Biochemist: The target is a PEP-CTERM sorting domain-containing protein from a Phycisphaerales bacterium: MRIVLAAAAAATMTSAGLAGTGPTVWSGYDYSFSKSAFGSEQDQITDNVAITRGNVAGIFNAVSETSYSSNFSPAGTVWAFGHAADWASLTFDDWQTTVGSNPPSSVGQDMVMWLQTDGIVLDVRFTEWGPGPSNGGSFSYVRATPTPGGAAVLGLAGLGVMRRRRR

The starting design is a 64-residue minibinder: SLEEFKKMRDDYLKNRPKMSGEEQEKAVKKMMKYVKKFVKTSENIDEVKEAQKLWEKFDKSSPY

The predicted pose of the binder on its target:
């Protein structure tokens, strides 16, 4: 499922112009998020997507949902293993299918989340998953921000900011 | 009873694929309350130990 389909609809345009119609890519792992056991922390990524989890079950989009969706993905998201920069070659599916109905197995693995409404693909890597009722739905991940290159430094990176010479 | 907890557990595991997250939380909370009450009130120590062991196994085997 490549954006090439949309690019094919604009085949008389230049390839550079069609590349500009694909999703915006956020690369790197410079933002950390944790939802505590029995907590209600949410990661508001955009106006349309806030990732969180209940005390059991899977992750969901708190902007439009109150619990894990019977559609097996946070509303408006599709997922793949890999890197966001490779989105055109990846096969996306709902979150539960992607993790094989076994979220703990995704810990430490590079994933991509596609925010369908926003047209954004971003790197995500789960760093913790609390399985079972006793862990109260805890989980953590690191993800990209709209910072090009994914440097460890937050702030002005990726917004046309010249390098501060790294120090 | 111990057998009632086992039935609650087995019914939950069978139905879980069709349940929303809210339904799952309610069912798990109900089951946990039942086990806690059983453990506190039963005079049969072998059944209390078994209930605790079965709860721990259920808890650890859940990927969610």
């Amino acid at each position: 499922m490549r954006i090439v389909l949309a690019a094919a609809a604009a085949a008389t345009m230049t390839s550079a112009g069609l590349a500009g119609t694909g999703p915006t890519v956020w690369s790197g792992y410079d933002y950390s998020f944790s939802k505590s056991a029995f907590g209600s922390e949410q990661d508001q990524i955009t106006d349309n997507v806030a990732i969180t989890r209940g005390n059991v079950a899977g992750i969901f989009n708190a902007v439009s949902e109150t619990s894990y969706s019977s559609n097996f993905s946070p509303a408006g998201t599709v997922w793949a293993f890999g890197h966001a920069a490779d989105w055109a070659s990846l096969t996306f599916d709902d979150w539960q299918t992607t993790v094989g109905s076994n979220p703990p197995s995704s810990v430490g693995q590079d994933m991509v989340m596609w925010l369908q409404t926003d047209g954004i693909v971003l790197d995500v890597r789960f760093t913790e998953w609390g399985p079972g009722p006793s862990n109260g739905g805890s989980f953590s991940y690191v993800r990209a921000t709209p910072t090009p290159g994914g440097a460890a430094v937050l702030g002005l990176a990726g917004l046309g900011v010249m390098r501060r010479r790294r120090r | 009873s111990l057998e009632e907890f086992k039935k609650m557990r087995d019914d939950y595991l069978k139905n879980r694929p069709k349940m929303s997250g809210e339904e799952q939380e309610k069912a798990v909370k109900k089951m946990m309350k039942y086990v806690k009450k059983f453990v506190k009130t039963s005079e049969n120590i072998d059944e209390v130990k078994e209930a605790q062991k079965l709860w721990e196994k259920f808890d650890k085997s859940s990927p969610y």

Where do they meet?

Structural biologist: The binder's helix 2 lies against target loop residues N55, V56 and S67 and reaches target P133. Helix 3 meets target P133 and S134, and the tail settles among target A57, G58, W95, Q96, S101 and P103. Every structure and binding effect here is computed, not measured, and may be mistaken. Each round's swaps are made in the binder and compared with the parent sequence, the best design so far.

Biochemist: In helix 2, E22 touches target S67 and V28 touches target P133. In helix 3, D59 rests against target P133 and hydrogen-bonds to target S134. What does E22Q+V28E+D59E do to the strength of the complex?

Structural biologist: It greatly weakens it in the prediction, leaving no reliable pose. A charge beside proline or an overlong acid at 59 could be responsible.

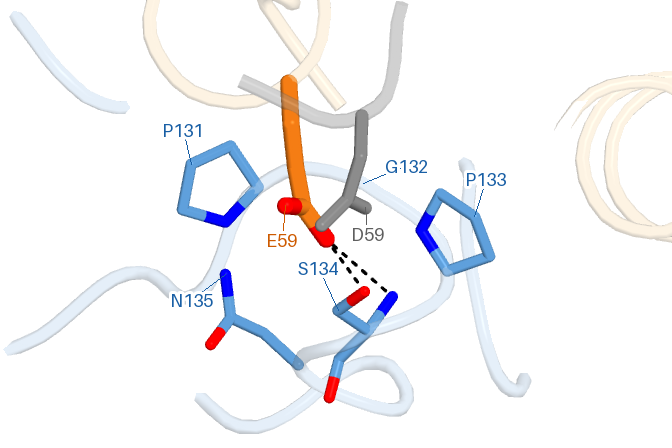
D59E near target P131 through N135, with the old side chain gray, the new one orange and target residues blue. Only one of the repeated predictions is pictured each time, with dashes for its possible hydrogen bonds; the text follows the consensus of the predictions, so the two can differ.

Biochemist: Take the same helix 2 contacts with target S67 and P133. If E22K+V28T were made, would it lose its grip?

Structural biologist: Yes, its predicted grip loosens, and its placement is uncertain. One swap reverses a charge and the other adds a hydroxyl, but their effects can't be separated here.

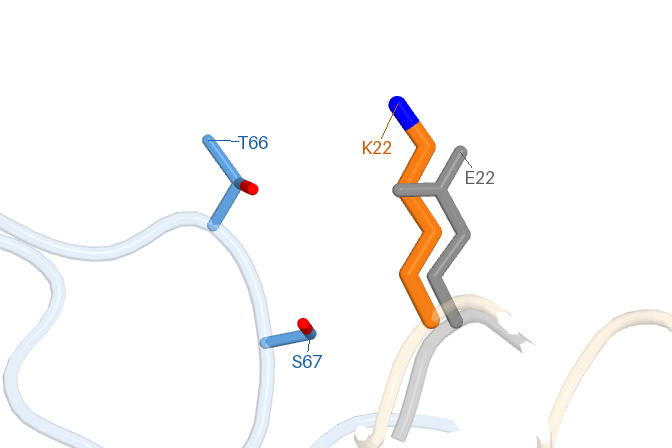
E22K beside target T66 and S67.

Biochemist: E22Q+D59S changes the acids facing target S67 and S134. Before I order it, does it hurt binding?

Structural biologist: Yes, predicted binding suffers badly, with no dependable pose. Serine may be too short to replace D59's hydrogen bonds, though E22Q could also contribute.

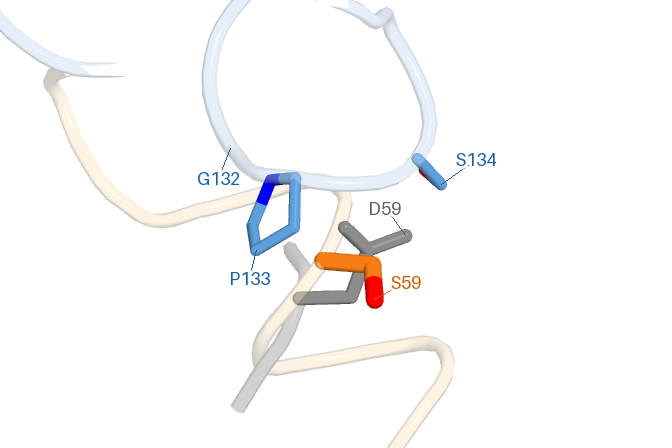
D59S with target G132, P133 and S134.

Biochemist: Next is E22H+W55M+Y64Q. Besides E22 at target S67, that changes W55, against target P133, and the terminal Y64, which nestles by target W95 and P103 and hydrogen-bonds to target Q96. Keep it or drop it?

Structural biologist: Drop it; predicted binding falls sharply and the pose is unresolved. Aromatic rings pair well with prolines, so losing both probably costs packing.

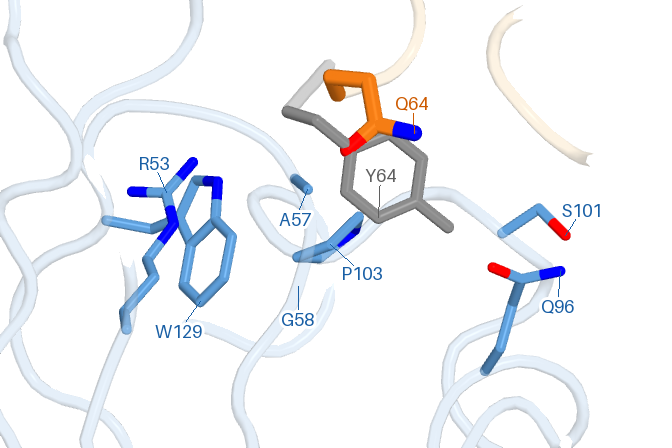
Y64Q, laid onto the earlier design's pose, near target R53, Q96, P103 and W129.

Biochemist: In helix 2, Q24 grazes target V56 and A57, E25 touches target V56 and bonds to the target's N55 backbone, and K33 has no lasting contact. Does Q24I+E25D+K33A lose affinity?

Structural biologist: No, it gains predicted affinity and becomes the parent sequence. I24 rests against target V56, D25 bonds to the backbone of both target N55 and V56, and A33 stays clear. Binder W55 gains a hydrogen bond to target S134, while the tail loses some backbone bonds. The shorter acid may fit the target loop better, though no swap is tested alone.

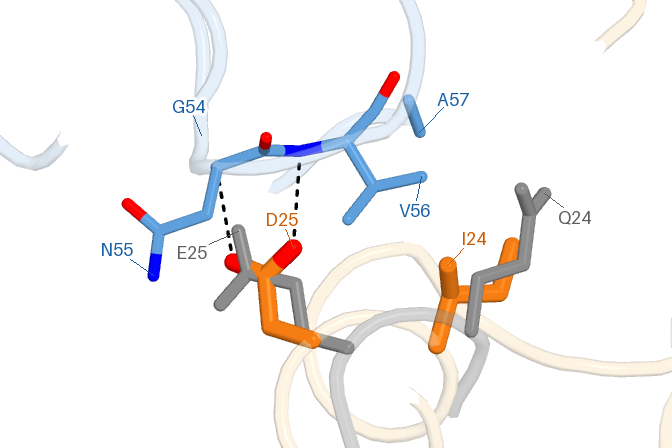
E25D and Q24I beside target G54, N55, V56 and A57.

Biochemist: Now E22's backbone bonds to target S67, while Y64 touches target V56, A57, Y68 and Q96 and makes a backbone bond to target W129. What's the verdict on E22A+Y64F?

Structural biologist: Unfavorable: weaker predicted binding, without a trustworthy pose. Neither swap removes the backbone atoms behind those bonds, so the contacts offer no clear explanation.

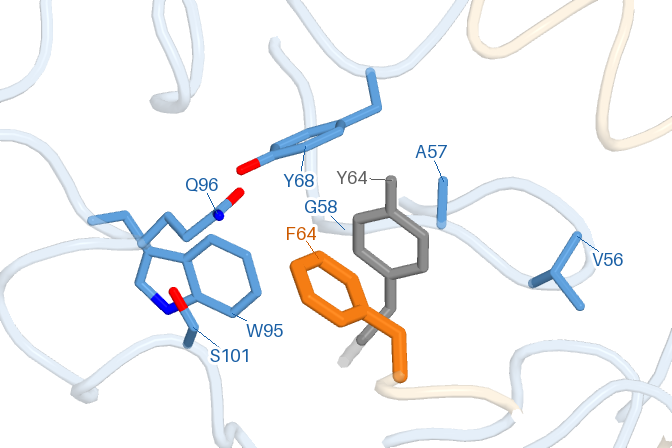
Y64F among target V56, A57, Y68, W95 and Q96.

Biochemist: V28, in helix 2, now sits against target V56 and P133. What does V28T alone do to the complex?

Structural biologist: It strengthens it in the prediction and is carried forward. T28 keeps both contacts and D25 now also meets target G54, although D59 slips off target P133 and the tail off target Q96. Threonine retains valine's branched shape, and its hydroxyl may suit a partly exposed spot. The earlier E22K+V28T loss therefore suggests trouble with lysine, though the parent sequence differed.

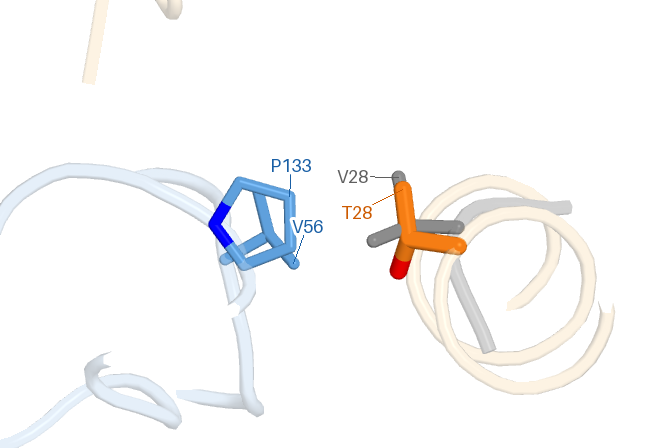
V28T with target V56 and P133.

Biochemist: I24 leans on target V56. Y64 touches target V56 and A57 and shares a backbone bond with target G132. Would I24Q+Y64F lose its grip?

Structural biologist: Yes, the modelled grip loosens greatly. Q24 only skims target V56 and A57, D25 loses its bond to the target's N55 backbone while gaining one to that side chain, and E22 lets go of target S67. F64 still finds plenty of company, including target W95 and P103, so I suspect the disturbance along helix 2.

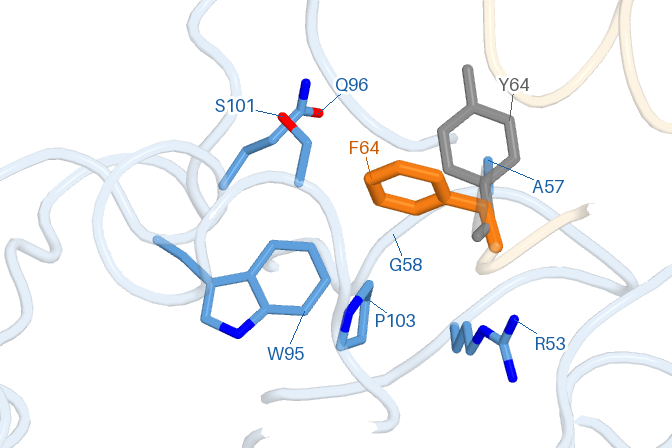
Y64F near target R53, G58, W95, Q96 and P103.

Biochemist: M32 in helix 2 touches target F38, the tail's P63 brushes target S101 and P103, and Y64 lies by target V56 and A57. Would ordering M32F+P63V+Y64H be bad for binding?

Structural biologist: Yes, the predicted loss is large, and no clear pose emerges. Phenylalanine might crowd target F38, valine might leave the tail floppier, or histidine might be too polar.

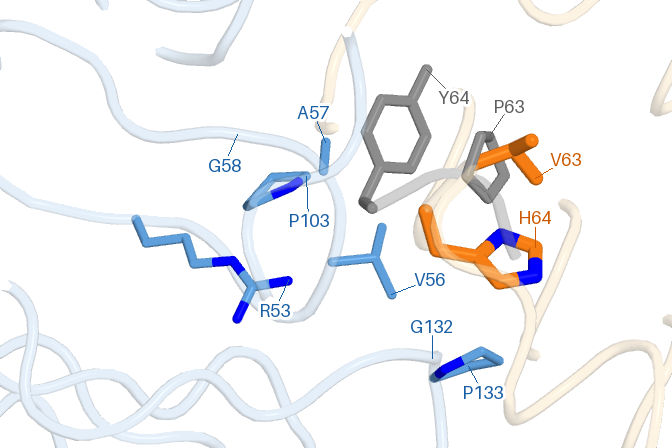
Y64H and P63V near target V56, A57, P103 and G132.

Biochemist: D25 holds the target's N55 and V56 backbone, K49 in helix 3 makes no steady contact, and Y64 still meets target V56 and A57. Keep or drop D25E+K49E+Y64F?

Structural biologist: Drop it; computed binding is far weaker and the docking uncertain. Glutamate's extra methylene may spoil the fit at 25, though the other swaps cloud that reading.

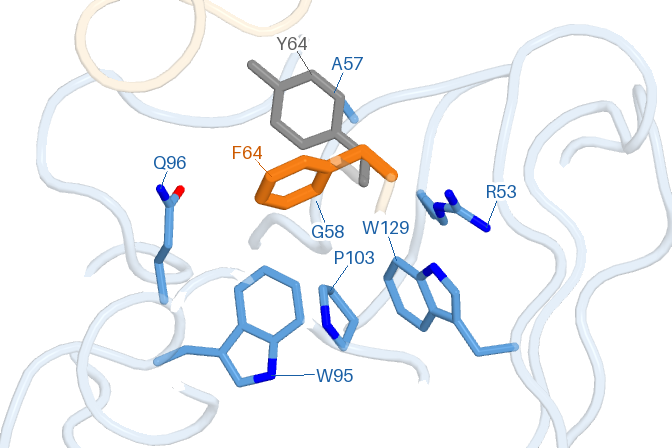
Y64F with target R53, W95, Q96, P103 and W129.

Biochemist: D25Q+F58W changes that same aspartate, along with a helix 3 residue that just reaches target P133. Does it lose affinity?

Structural biologist: Yes, much of the predicted affinity goes, along with any firm pose. Glutamine is longer and uncharged, probably a poorer partner for backbone NH groups, and tryptophan may be too bulky.

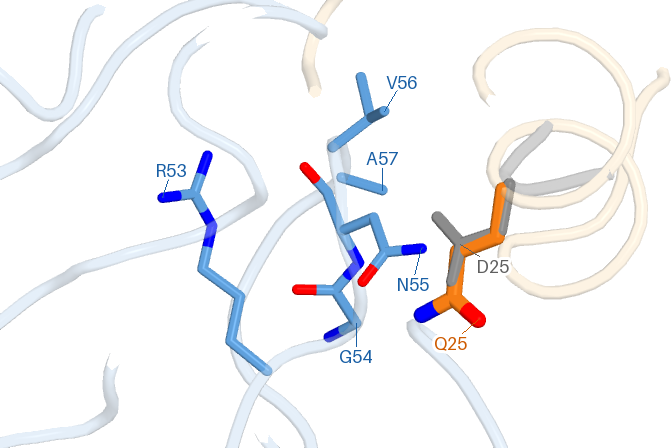
D25Q, laid onto the earlier design's pose, beside target R53 through A57.

Biochemist: S20, in the loop before helix 2, grazes target S67, and I24 contacts target V56. What's the verdict on S20Y+I24M?

Structural biologist: Strongly unfavorable in the prediction, with no settled placement. Tyrosine may not fit where serine did, or methionine may sit poorly against target V56.

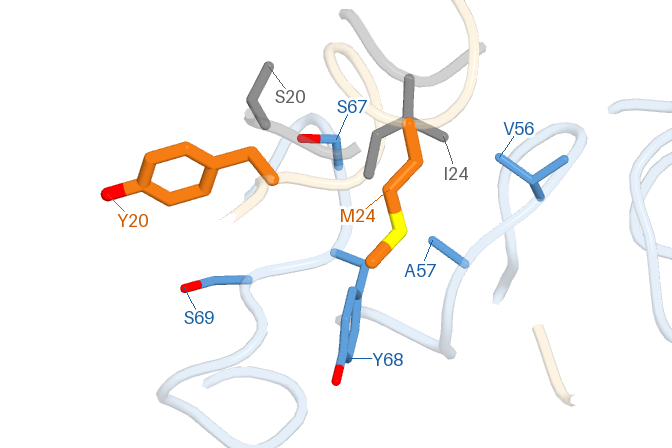
S20Y and I24M near target V56, A57, S67 and Y68.

Biochemist: S20A+I24A+D59E changes those same contacts with target S67 and V56, plus the aspartate bonded to target S134. What does it do to the complex?

Structural biologist: It is predicted to weaken it greatly, and the pose can't be trusted. D59E again accompanies a large loss, suggesting that the acid's length matters, though the alanines aren't cleared by this round.

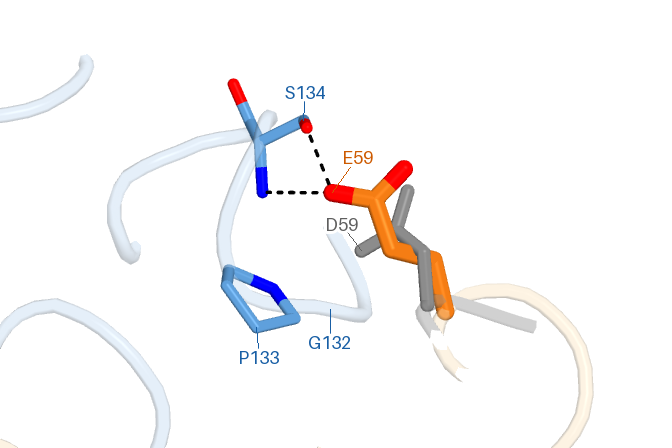
D59E beside target G132, P133 and S134.

Biochemist: E22's backbone bonds to target S67, D25 holds the target's N55 and V56, and the tail's S62 skims target V56, G132 and P133. Would E22Q+D25E+S62L lose its grip?

Structural biologist: Yes, the expected grip is far looser, with no convincing pose. Lengthening residue 25 is again a suspect, and leucine could crowd the tail.

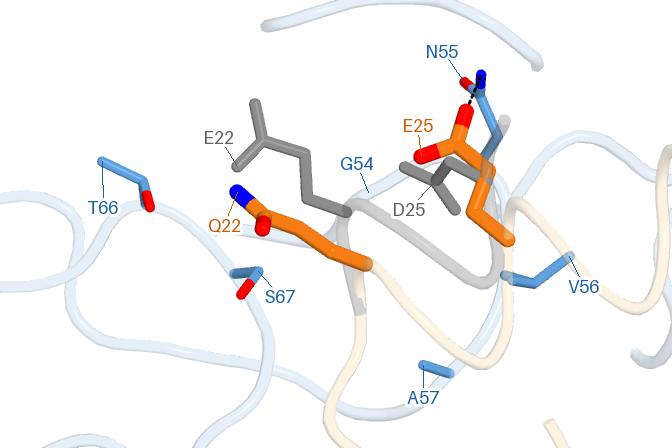
D25E and E22Q with target G54, N55, V56 and S67.

Biochemist: I24 still rests on target V56, while K37, farther along helix 2, has no stable contact. Before I order I24A+K37D, does it hurt binding?

Structural biologist: No, it is predicted to help, giving a new parent sequence. A24 only brushes target V56, and D37 stays off the target. E22 loses its bond to target S67, but P63 gains contact with target N102 and a backbone bond to target W129, and Y64 trades target V56 for G58. Less bulk at 24 may let the tail reseat, or the charge reversal may act indirectly. Either way, alanine is tolerated, which points to S20A or D59E in the earlier loss.

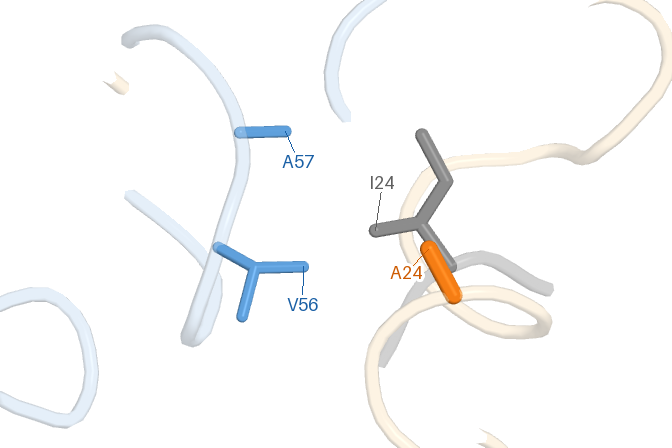
I24A next to target V56 and A57.

Biochemist: S20 remains at the edge of target S67. Y64 now sits among target A57, G58, W95, S101 and P103 and hydrogen-bonds to target Q96. Keep or drop S20Y+Y64L?

Structural biologist: Drop it; predicted binding suffers heavily and the pose is in doubt. Leucine lacks the flat ring this pocket seems to prefer, but S20Y has also appeared in another large loss.

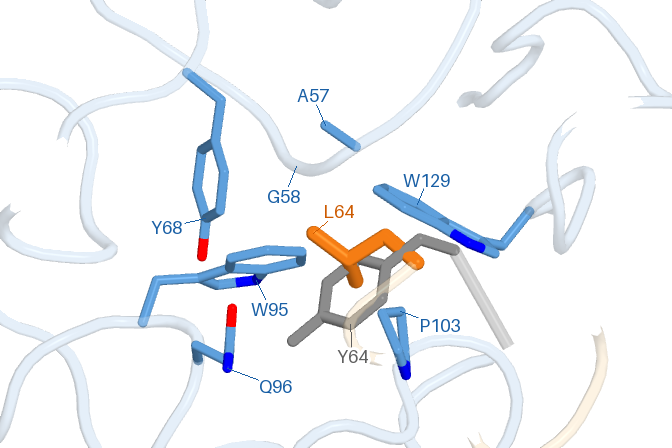
Y64L among target A57, G58, W95, Q96 and P103.

Biochemist: E22 now only skims target S67, I45 in helix 3 has no persistent contact, and Y64 occupies that same pocket. Does E22A+I45E+Y64F lose affinity?

Structural biologist: No, it gains predicted affinity and takes over as the parent sequence. A22 bonds to target S67 through its backbone, and E45 stays clear of the target. F64 lies against target G58, W95, Q96, S101 and P103, with a backbone bond to target R53. The tail's bonds to target Q96, W129 and G132 are gone, so ring packing seems able to suffice. Yet E22A+Y64F lost earlier; I45E or the intervening swaps presumably make the difference, and the contacts don't say which.

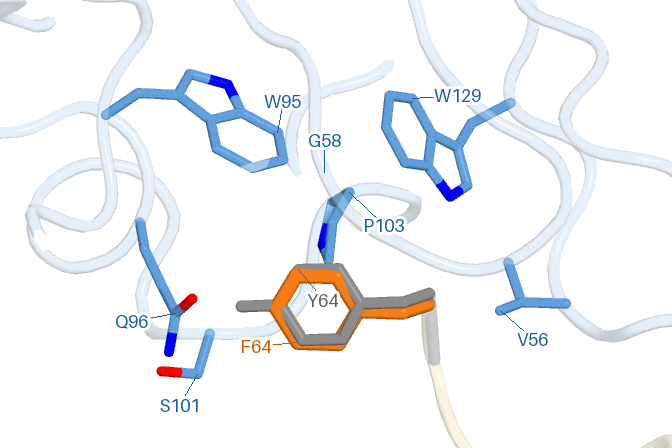
Y64F with target G58, W95, Q96, S101 and P103.

Biochemist: Which design comes out best overall?

Structural biologist: That one, which carries E22A+Q24A+E25D+V28T+K33A+K37D+I45E+Y64F relative to the start. Its predicted binding is far better, and its interface is confidently modelled: SLEEFKKMRDDYLKNRPKMSGAEADKATKKMMAYVKDFVKTSENEDEVKEAQKLWEKFDKSSPF

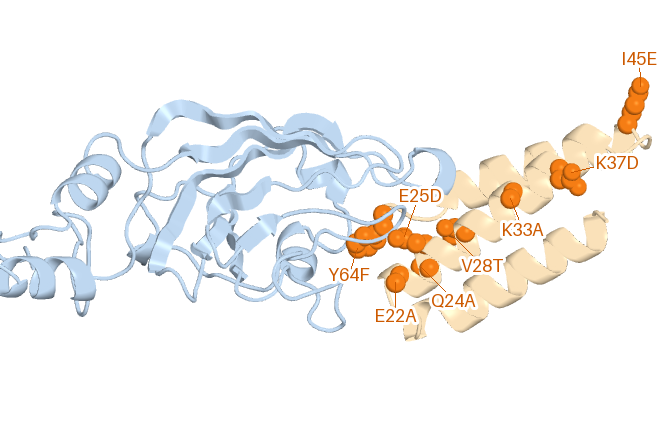
The whole final complex, with the target pale blue, the binder pale orange and side chains that differ from the start as orange spheres.

Biochemist: So what does this target want from a binder?

Structural biologist: The predictions favor short acids at binder positions 25 and 59, bonding to the target's N55 and V56 backbone and to target S134. They favor threonine at 28, against target V56 and P133, the only swap shown to help on its own. The best design also keeps M32 on target F38, W55 at target P133 and S134, and P63 by target N102. Position 64 appears to need a tyrosine or phenylalanine ring near target W95 and P103, with the choice depending on the rest of the binder. Alanine is enough at 22 and 24, and the gains at 33, 37 and 45, if those swaps contribute, come without direct contact.

The predictions argue against longer side chains at 25, replacing D59, tyrosine at 20, and glutamine, histidine or leucine at 64. Each of those lost in combination with other swaps, so treat them as cautions.